The target is a lipocalin-like domain-containing protein from Cellulophaga.

Target sequence: MFFVSCATNNHQFIGKWTIVSIESNSGNEFMNGSLTYVELTADNRYILVLSGDEYSGEYIIDSKNSSIDFIAAPMHIKGTYSLNDTKLHIKAKKYIAEREDEVFGTLYMQLEKYTNLK

Starting nanobody, numbered sequentially along the chain: EVQLLESGGGEVQPGGSLRLSCAASGFTLSSALMSWYRQAPGKQREWVSTISGKGTITYAESVKGRFTISRDNAKNTLYLQMSSLRAEDTAVYYCAKITEDAIFPYGNDGVYWGQGTLVTVKP

Computed backbone of the complex, before any changes:
């Protein structure tokens, strides 16, 4: 009997997601196409590209609570998600690690799964 | 206009100490989320330490016990006291103000950066 390495139970999240919009504390911002996206990998890493600038870190999904956490030291950007086919909406709070009672701001992200349609 | 000006960098022997300063203007430092970052040649900028407006202090694991962040509200100045310096601490050190509008705490949207001050720890 072979033990196969178990992937995380976040298969529906893995891949490249175009960031359609980001709303921060001061308002909405609509993103321009392929220059702004997040890639979620099977090894629980994200690669975030914001207008050509690239960032990376660890992400954590808790499907029981429909929550996602982007770890971006010194902060966690953590909140609830809704996933419907190719659309992912995240409503998050930004807080300093281990101080969830010290919220520094909010972030609402609307994402669409990147696909190469023929 | 928000401005941040770092100073206090220089060359030091391993095991030595330096104190970095960041003079802030255009805002009240004591109410802001302030951080130190560093960038070694050829590497990405990495977070070092943070002090929040409420006084919450955090450190990257690599600097815990060796670096101390502090501020002087009367001088509107942020400090990083570095001790037990090692070669891997060689980097340009940046002061940053992270605003509530920051998408992520190390990009250009909603984060103000100083020009940096070079710390060189001799091999």

All structures and binding effects here come from computation, not measurement.

## Round 1: F104L

Binder F104, in CDR3, lies against target Y46, L48, F70, A72 and I77. In silico, F104L should leave affinity about the same. Leucine touches only target L48 and Y55, while binder Y37 gains a hydrogen bond to the target A73 backbone. An aromatic ring seems dispensable here. The starting design remains the baseline.

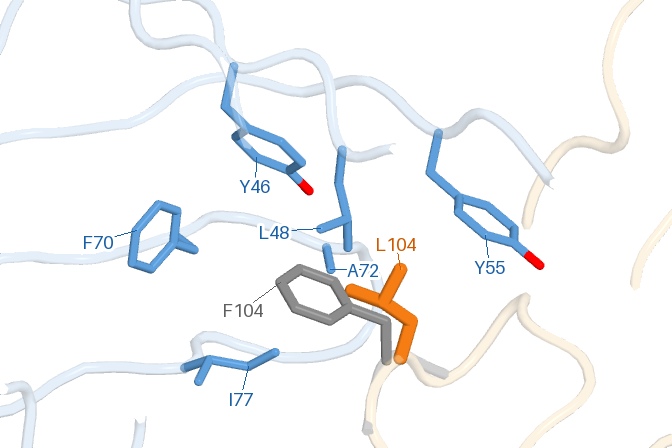
F104L, with the old side chain gray, the new one orange and target Y46, L48, Y55, F70, A72 and I77 blue. Throughout, dashed lines are the polar contacts of just the one model drawn; the discussion ignores those that don't recur across predictions.

## Round 2: E100F

Binder E100, in CDR3, touches target N25 and F104, hydrogen-bonding to N25 and, through its own backbone, to K94. In the model, E100F appears to impair binding severely. No reliable pose emerges, so the reason is uncertain, but phenylalanine cannot replace a side-chain hydrogen bond. The mutation is dropped.

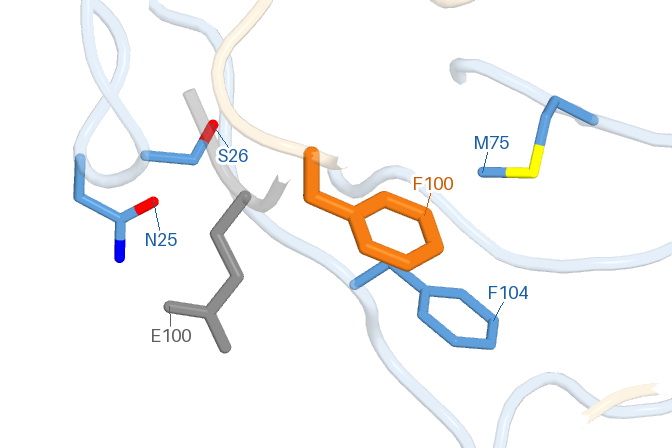
E100F with target N25, S26, M75 and F104.

## Round 3: L33F/F104V

Binder L33, in CDR1, touches target F104, while the binder's own F104 occupies the hydrophobic patch around target L48. The predicted effect of L33F/F104V on binding, judged against the baseline, is an improvement.

Binder F33 reaches target P74, M75, I96 and F104, and V104 meets target L48, Y55 and A72. Binder Y37 gains the bond to target A73, and T56 a contact with target I96. The wider hydrophobic reach of F33 may help, but neither mutation is tested alone. The pair becomes the baseline.

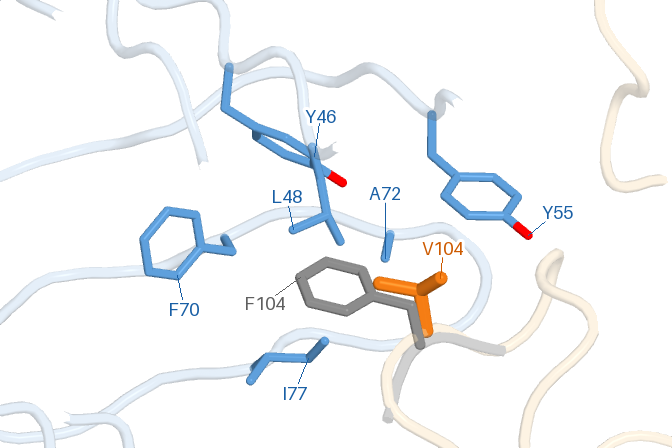
F104V with target Y46, L48, Y55, F70, A72 and I77.

## Round 4: T50I

Binder T50, in CDR2, rests on target P74. Introduced into the binder, T50I gives a predicted affinity that is badly compromised. Isoleucine keeps that contact and adds target I96, but binder F33 loses target P74 and M75, and Y37 loses its bond to target A73. The larger side chain may crowd its neighbors. T50 stays.

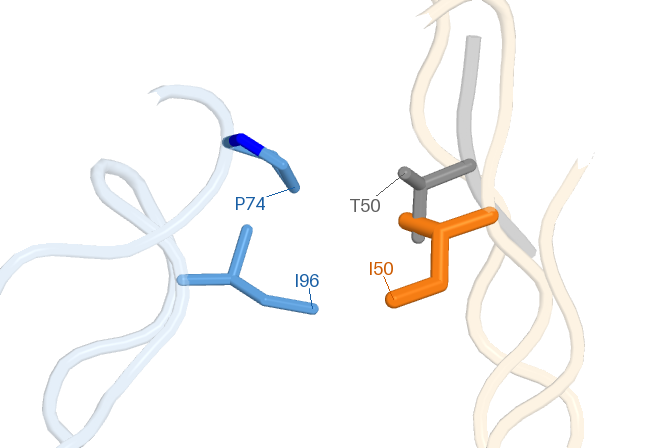
T50I with target P74 and I96.

## Round 5: K54A/Y106F

Binder K54, in CDR2, touches target E102. Binder Y106, in CDR3, hydrogen-bonds to target Y46 and lies against Y55 and A72. In silico, K54A/Y106F should not appreciably alter affinity. A54 only grazes target E102, F106 finds no lasting partner, and binder T56 stops packing against target R99. The lost contacts may matter little, or the mutations may offset each other. Neither is kept.

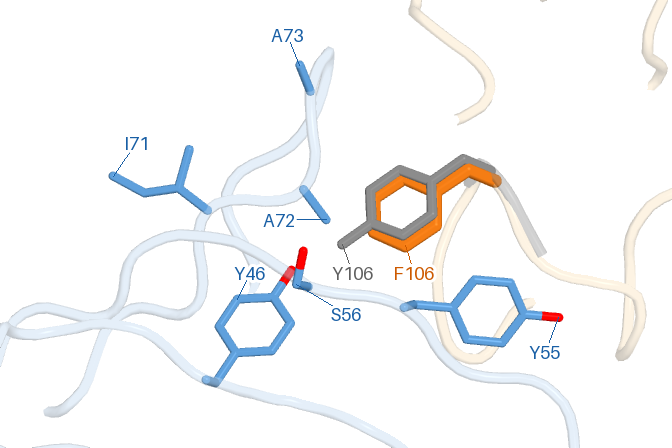
Y106F with target Y46, Y55, A72 and A73.

## Round 6: I103Y

Binder I103, in CDR3, nestles among target I22, L50 and L107. I103Y appears to impair modelled binding. Tyrosine retains these partners and adds target S24 and F30, but binder D101 loses a hydrogen bond to S24. The bulky ring probably disturbs the adjoining polar contacts. I103 stays.

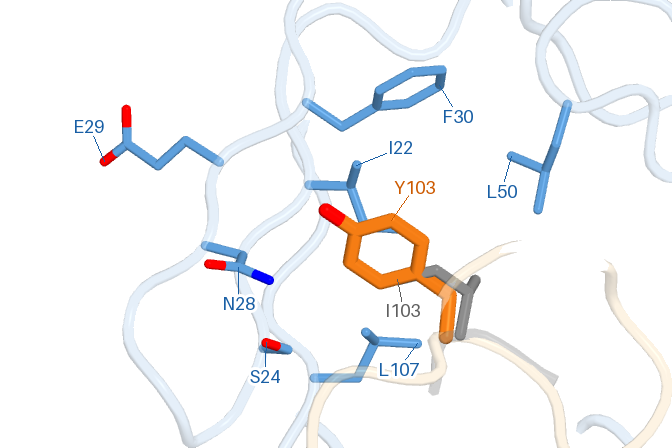
I103Y with target I22, S24, F30, L50 and L107.

## Round 7: I103W

The same isoleucine, beside target I22, L50 and L107, now becomes tryptophan. The computed effect of I103W on binding, relative to the baseline, is a large reduction. The indole meets target I22, L48, I77 and M109, while binder F33, Y37 and E100 lose contacts with target P74, A73 and F104, respectively. Both aromatic replacements suggest that extra bulk here costs contacts elsewhere. The baseline is unchanged.

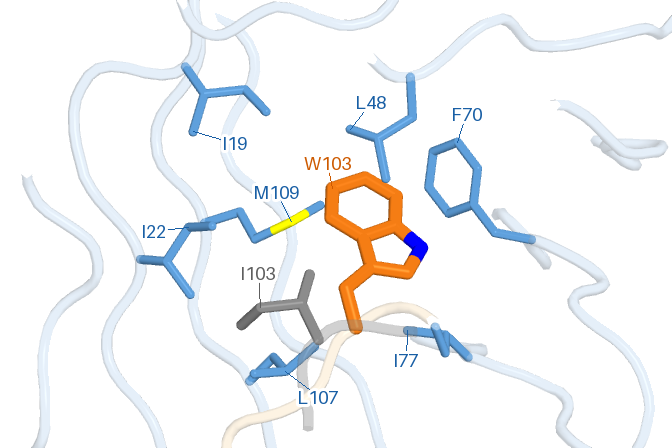
I103W with target I22, L48, I77, L107 and M109.

## Round 8: S52F

Binder S52, in CDR2, hydrogen-bonds to target E102. With S52F in the binder, expected affinity is compromised. The ring lies against target I96, E102 and F104 but cannot make that bond. Binder Y37, K54 and T56 also lose contacts with target A73, E102 and I96, respectively. A small hydroxyl likely suits the target's carboxylate better, and S52 stays.

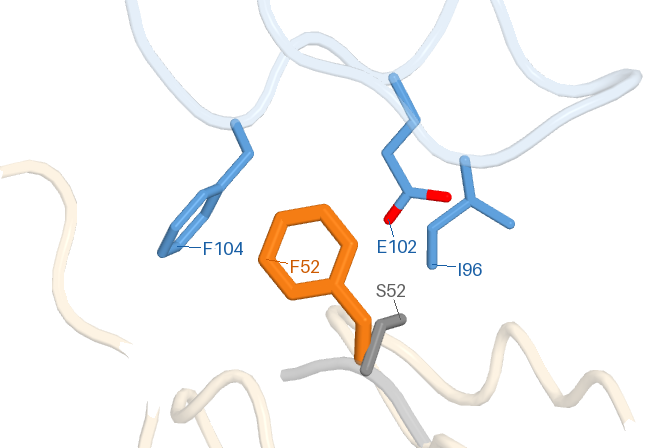
S52F with target I96, E102 and F104.

## Round 9: P105E

Binder P105, in CDR3, sits against target A72, P74 and M75. In silico, P105E should lower affinity sharply. Glutamate keeps only the latter two partners, and binder F33, Y37 and Y106 lose contacts with target P74, A73 and Y46, respectively. Placing a charge on a nonpolar surface and removing proline's backbone restraint may both contribute. The mutation is dropped.

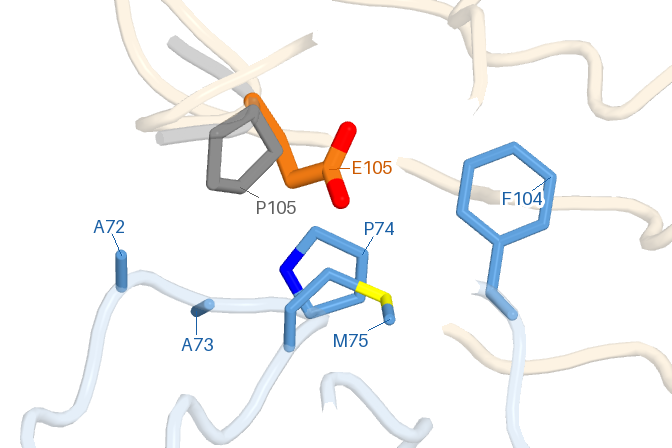
P105E with target A72, A73, P74, M75 and F104.

## Round 10: V104Y

Binder V104 touches target L48, Y55 and A72. V104Y appears to improve predicted binding. Tyrosine keeps those partners, adds target Y46 and I77, and hydrogen-bonds to Y46. Binder Y106 gives up its bond to target Y46 and its contact with A72, and bonds to the target A73 backbone in place of binder Y37. Fuller packing combined with a hydrogen bond plausibly explains the gain. V104Y joins the baseline.

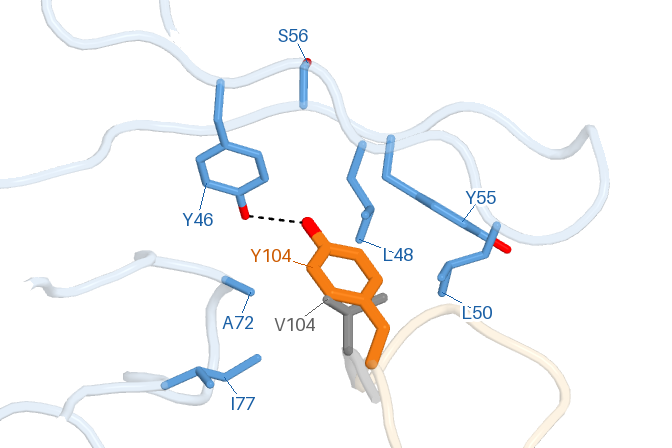
V104Y with target Y46, L48, Y55, A72 and I77.

## Round 11: Y106F

Binder Y106 now touches target Y55 and A73 and hydrogen-bonds to the A73 backbone. Judged against the baseline, the predicted effect of Y106F on binding is an improvement.

F106 settles among target I19, I22, L48, F70 and M109, and binder framework residue Q44 gains target Y55 and a bond to the S56 backbone. Binder Y104 loses its bond to target Y46 and rests on L50. Binder I103 trades target L50 for L107, and binder F33 leaves target P74.

Removing the hydroxyl probably lets the ring bury itself in this hydrophobic pocket. The same mutation brings no gain alongside A54 and V104 in round 5, so its value seems to depend on context. Y106F joins the baseline.

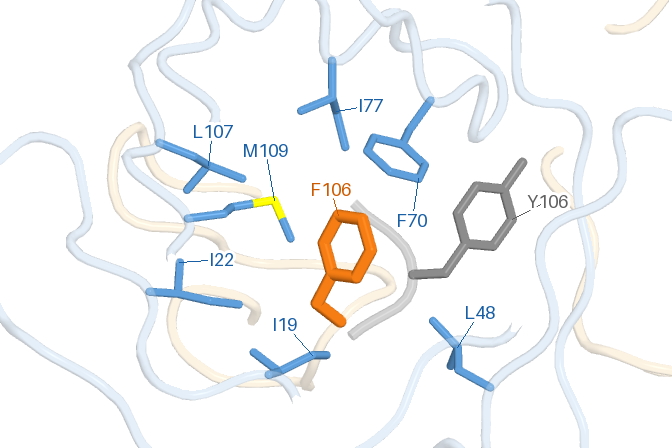
Y106F, with the old binder laid onto the new pose, among target I19, I22, L48, F70 and M109.

## Round 12: Y104R/N108I

In CDR3, binder Y104 touches target L50, and binder N108 hydrogen-bonds to target S51. Introduced together, Y104R/N108I give a computed affinity that is severely compromised. The model settles on no dependable pose. A charge near hydrophobic residues or the loss of the asparagine's bond could be responsible, and the two cannot be separated. Both mutations are dropped.

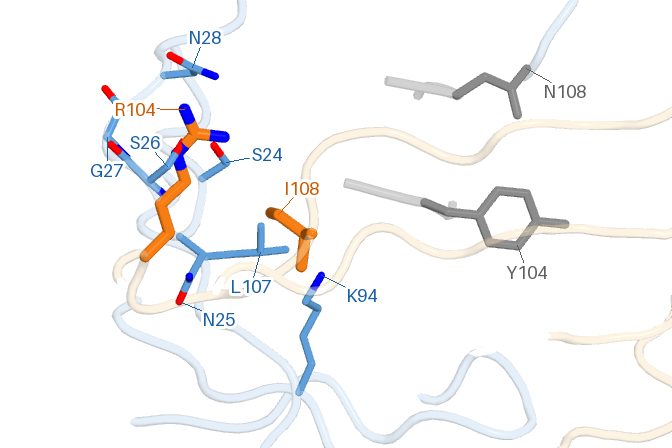
Y104R/N108I laid onto the earlier design's pose, with target S24, N25, S26, K94 and L107.

## Round 13: D101G

Binder D101, in CDR3, touches and hydrogen-bonds to target S24 and S26, and also bonds to the backbone of N25 and S26. In silico, D101G should lower affinity greatly. Glycine bonds to the two serines only through its backbone. Binder Q44 loses its contacts and E100 stops packing against target N25, although binder T50 and T56 gain contacts. The carboxylate likely anchors the loop, which glycine may also loosen. D101 stays.

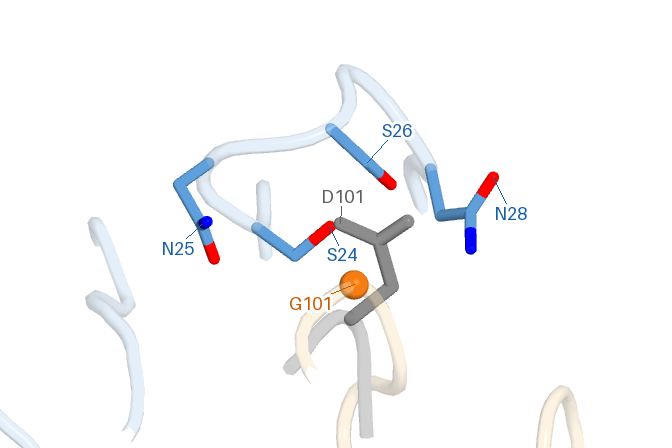
D101G with target S24, N25, S26 and N28.

## Round 14: Y104F

Binder Y104, resting on target L50, reverts to the starting residue. In the model, Y104F appears to impair binding severely. The pose shifts, and the ring returns to target Y46, L48, F70, A72 and I77. Binder F33, T50 and I103 regain contacts, but Q44 loses target Y55 and S56, and E100 loses target G105. Without a hydroxyl, the ring may compete with binder F106 for target L48 and F70. Y104 stays.

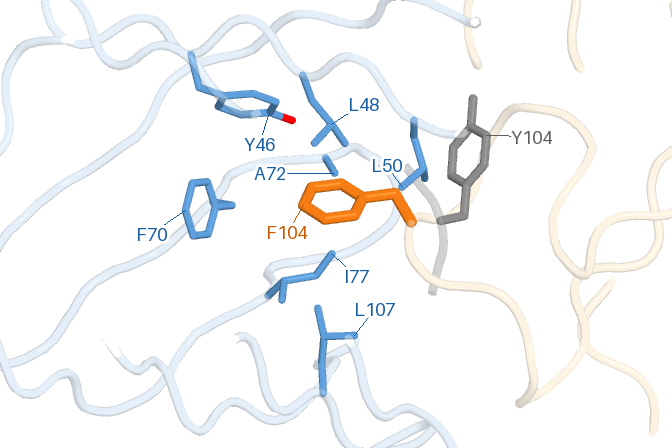
Y104F with target Y46, L48, L50, F70, A72 and I77.

## Round 15: S52T

Binder S52 still hydrogen-bonds to target E102. The predicted effect of S52T on binding, compared with the baseline, is about neutral. Threonine preserves the bond, consistent with a small hydroxyl being what matters here. The baseline keeps S52.

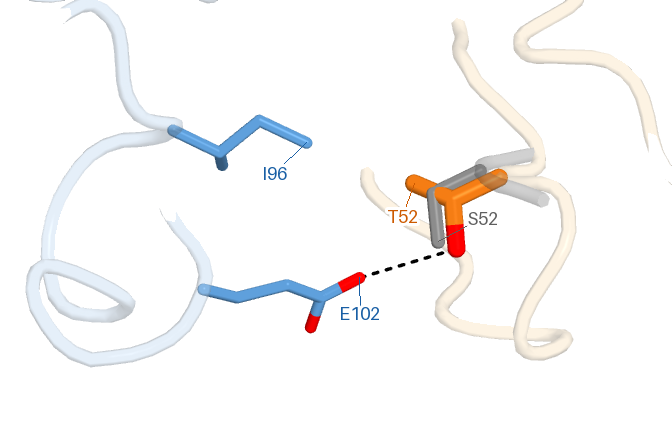
S52T with target I96 and E102.

## The final design and what the target favors

The best design carries L33F/F104Y/Y106F relative to the start and is predicted to bind far better, with a confidently modelled interface.

Final sequence: EVQLLESGGGEVQPGGSLRLSCAASGFTLSSAFMSWYRQAPGKQREWVSTISGKGTITYAESVKGRFTISRDNAKNTLYLQMSSLRAEDTAVYYCAKITEDAIYPFGNDGVYWGQGTLVTVKP

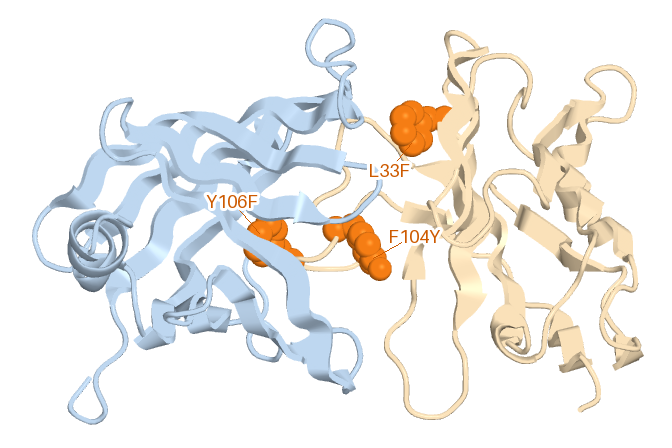
The final complex, with the target pale blue, the binder pale orange and the L33F/F104Y/Y106F side chains as orange spheres.

The predictions favor a binder whose CDR3 combines polar anchors with hydrophobic packing. Binder E100 and D101 supply hydrogen bonds to target S24 through S26, while aliphatic I103, rigid P105 and aromatic F106 cover the largely nonpolar surface. With F106 in its pocket, tyrosine is strongly preferred to phenylalanine at binder position 104. Outside CDR3, the favored binder has threonine at 50, serine or threonine at 52 facing target E102, and F33 against target M75, I96 and F104, though the separate contribution of F33 is untested.

The predictions disfavor stripping the binder's acidic anchors, adding bulk at 50, placing aromatics at 52 or 103, and introducing charge at 105 and possibly 104. Extra contacts at one position are a poor guide when neighboring residues lose theirs.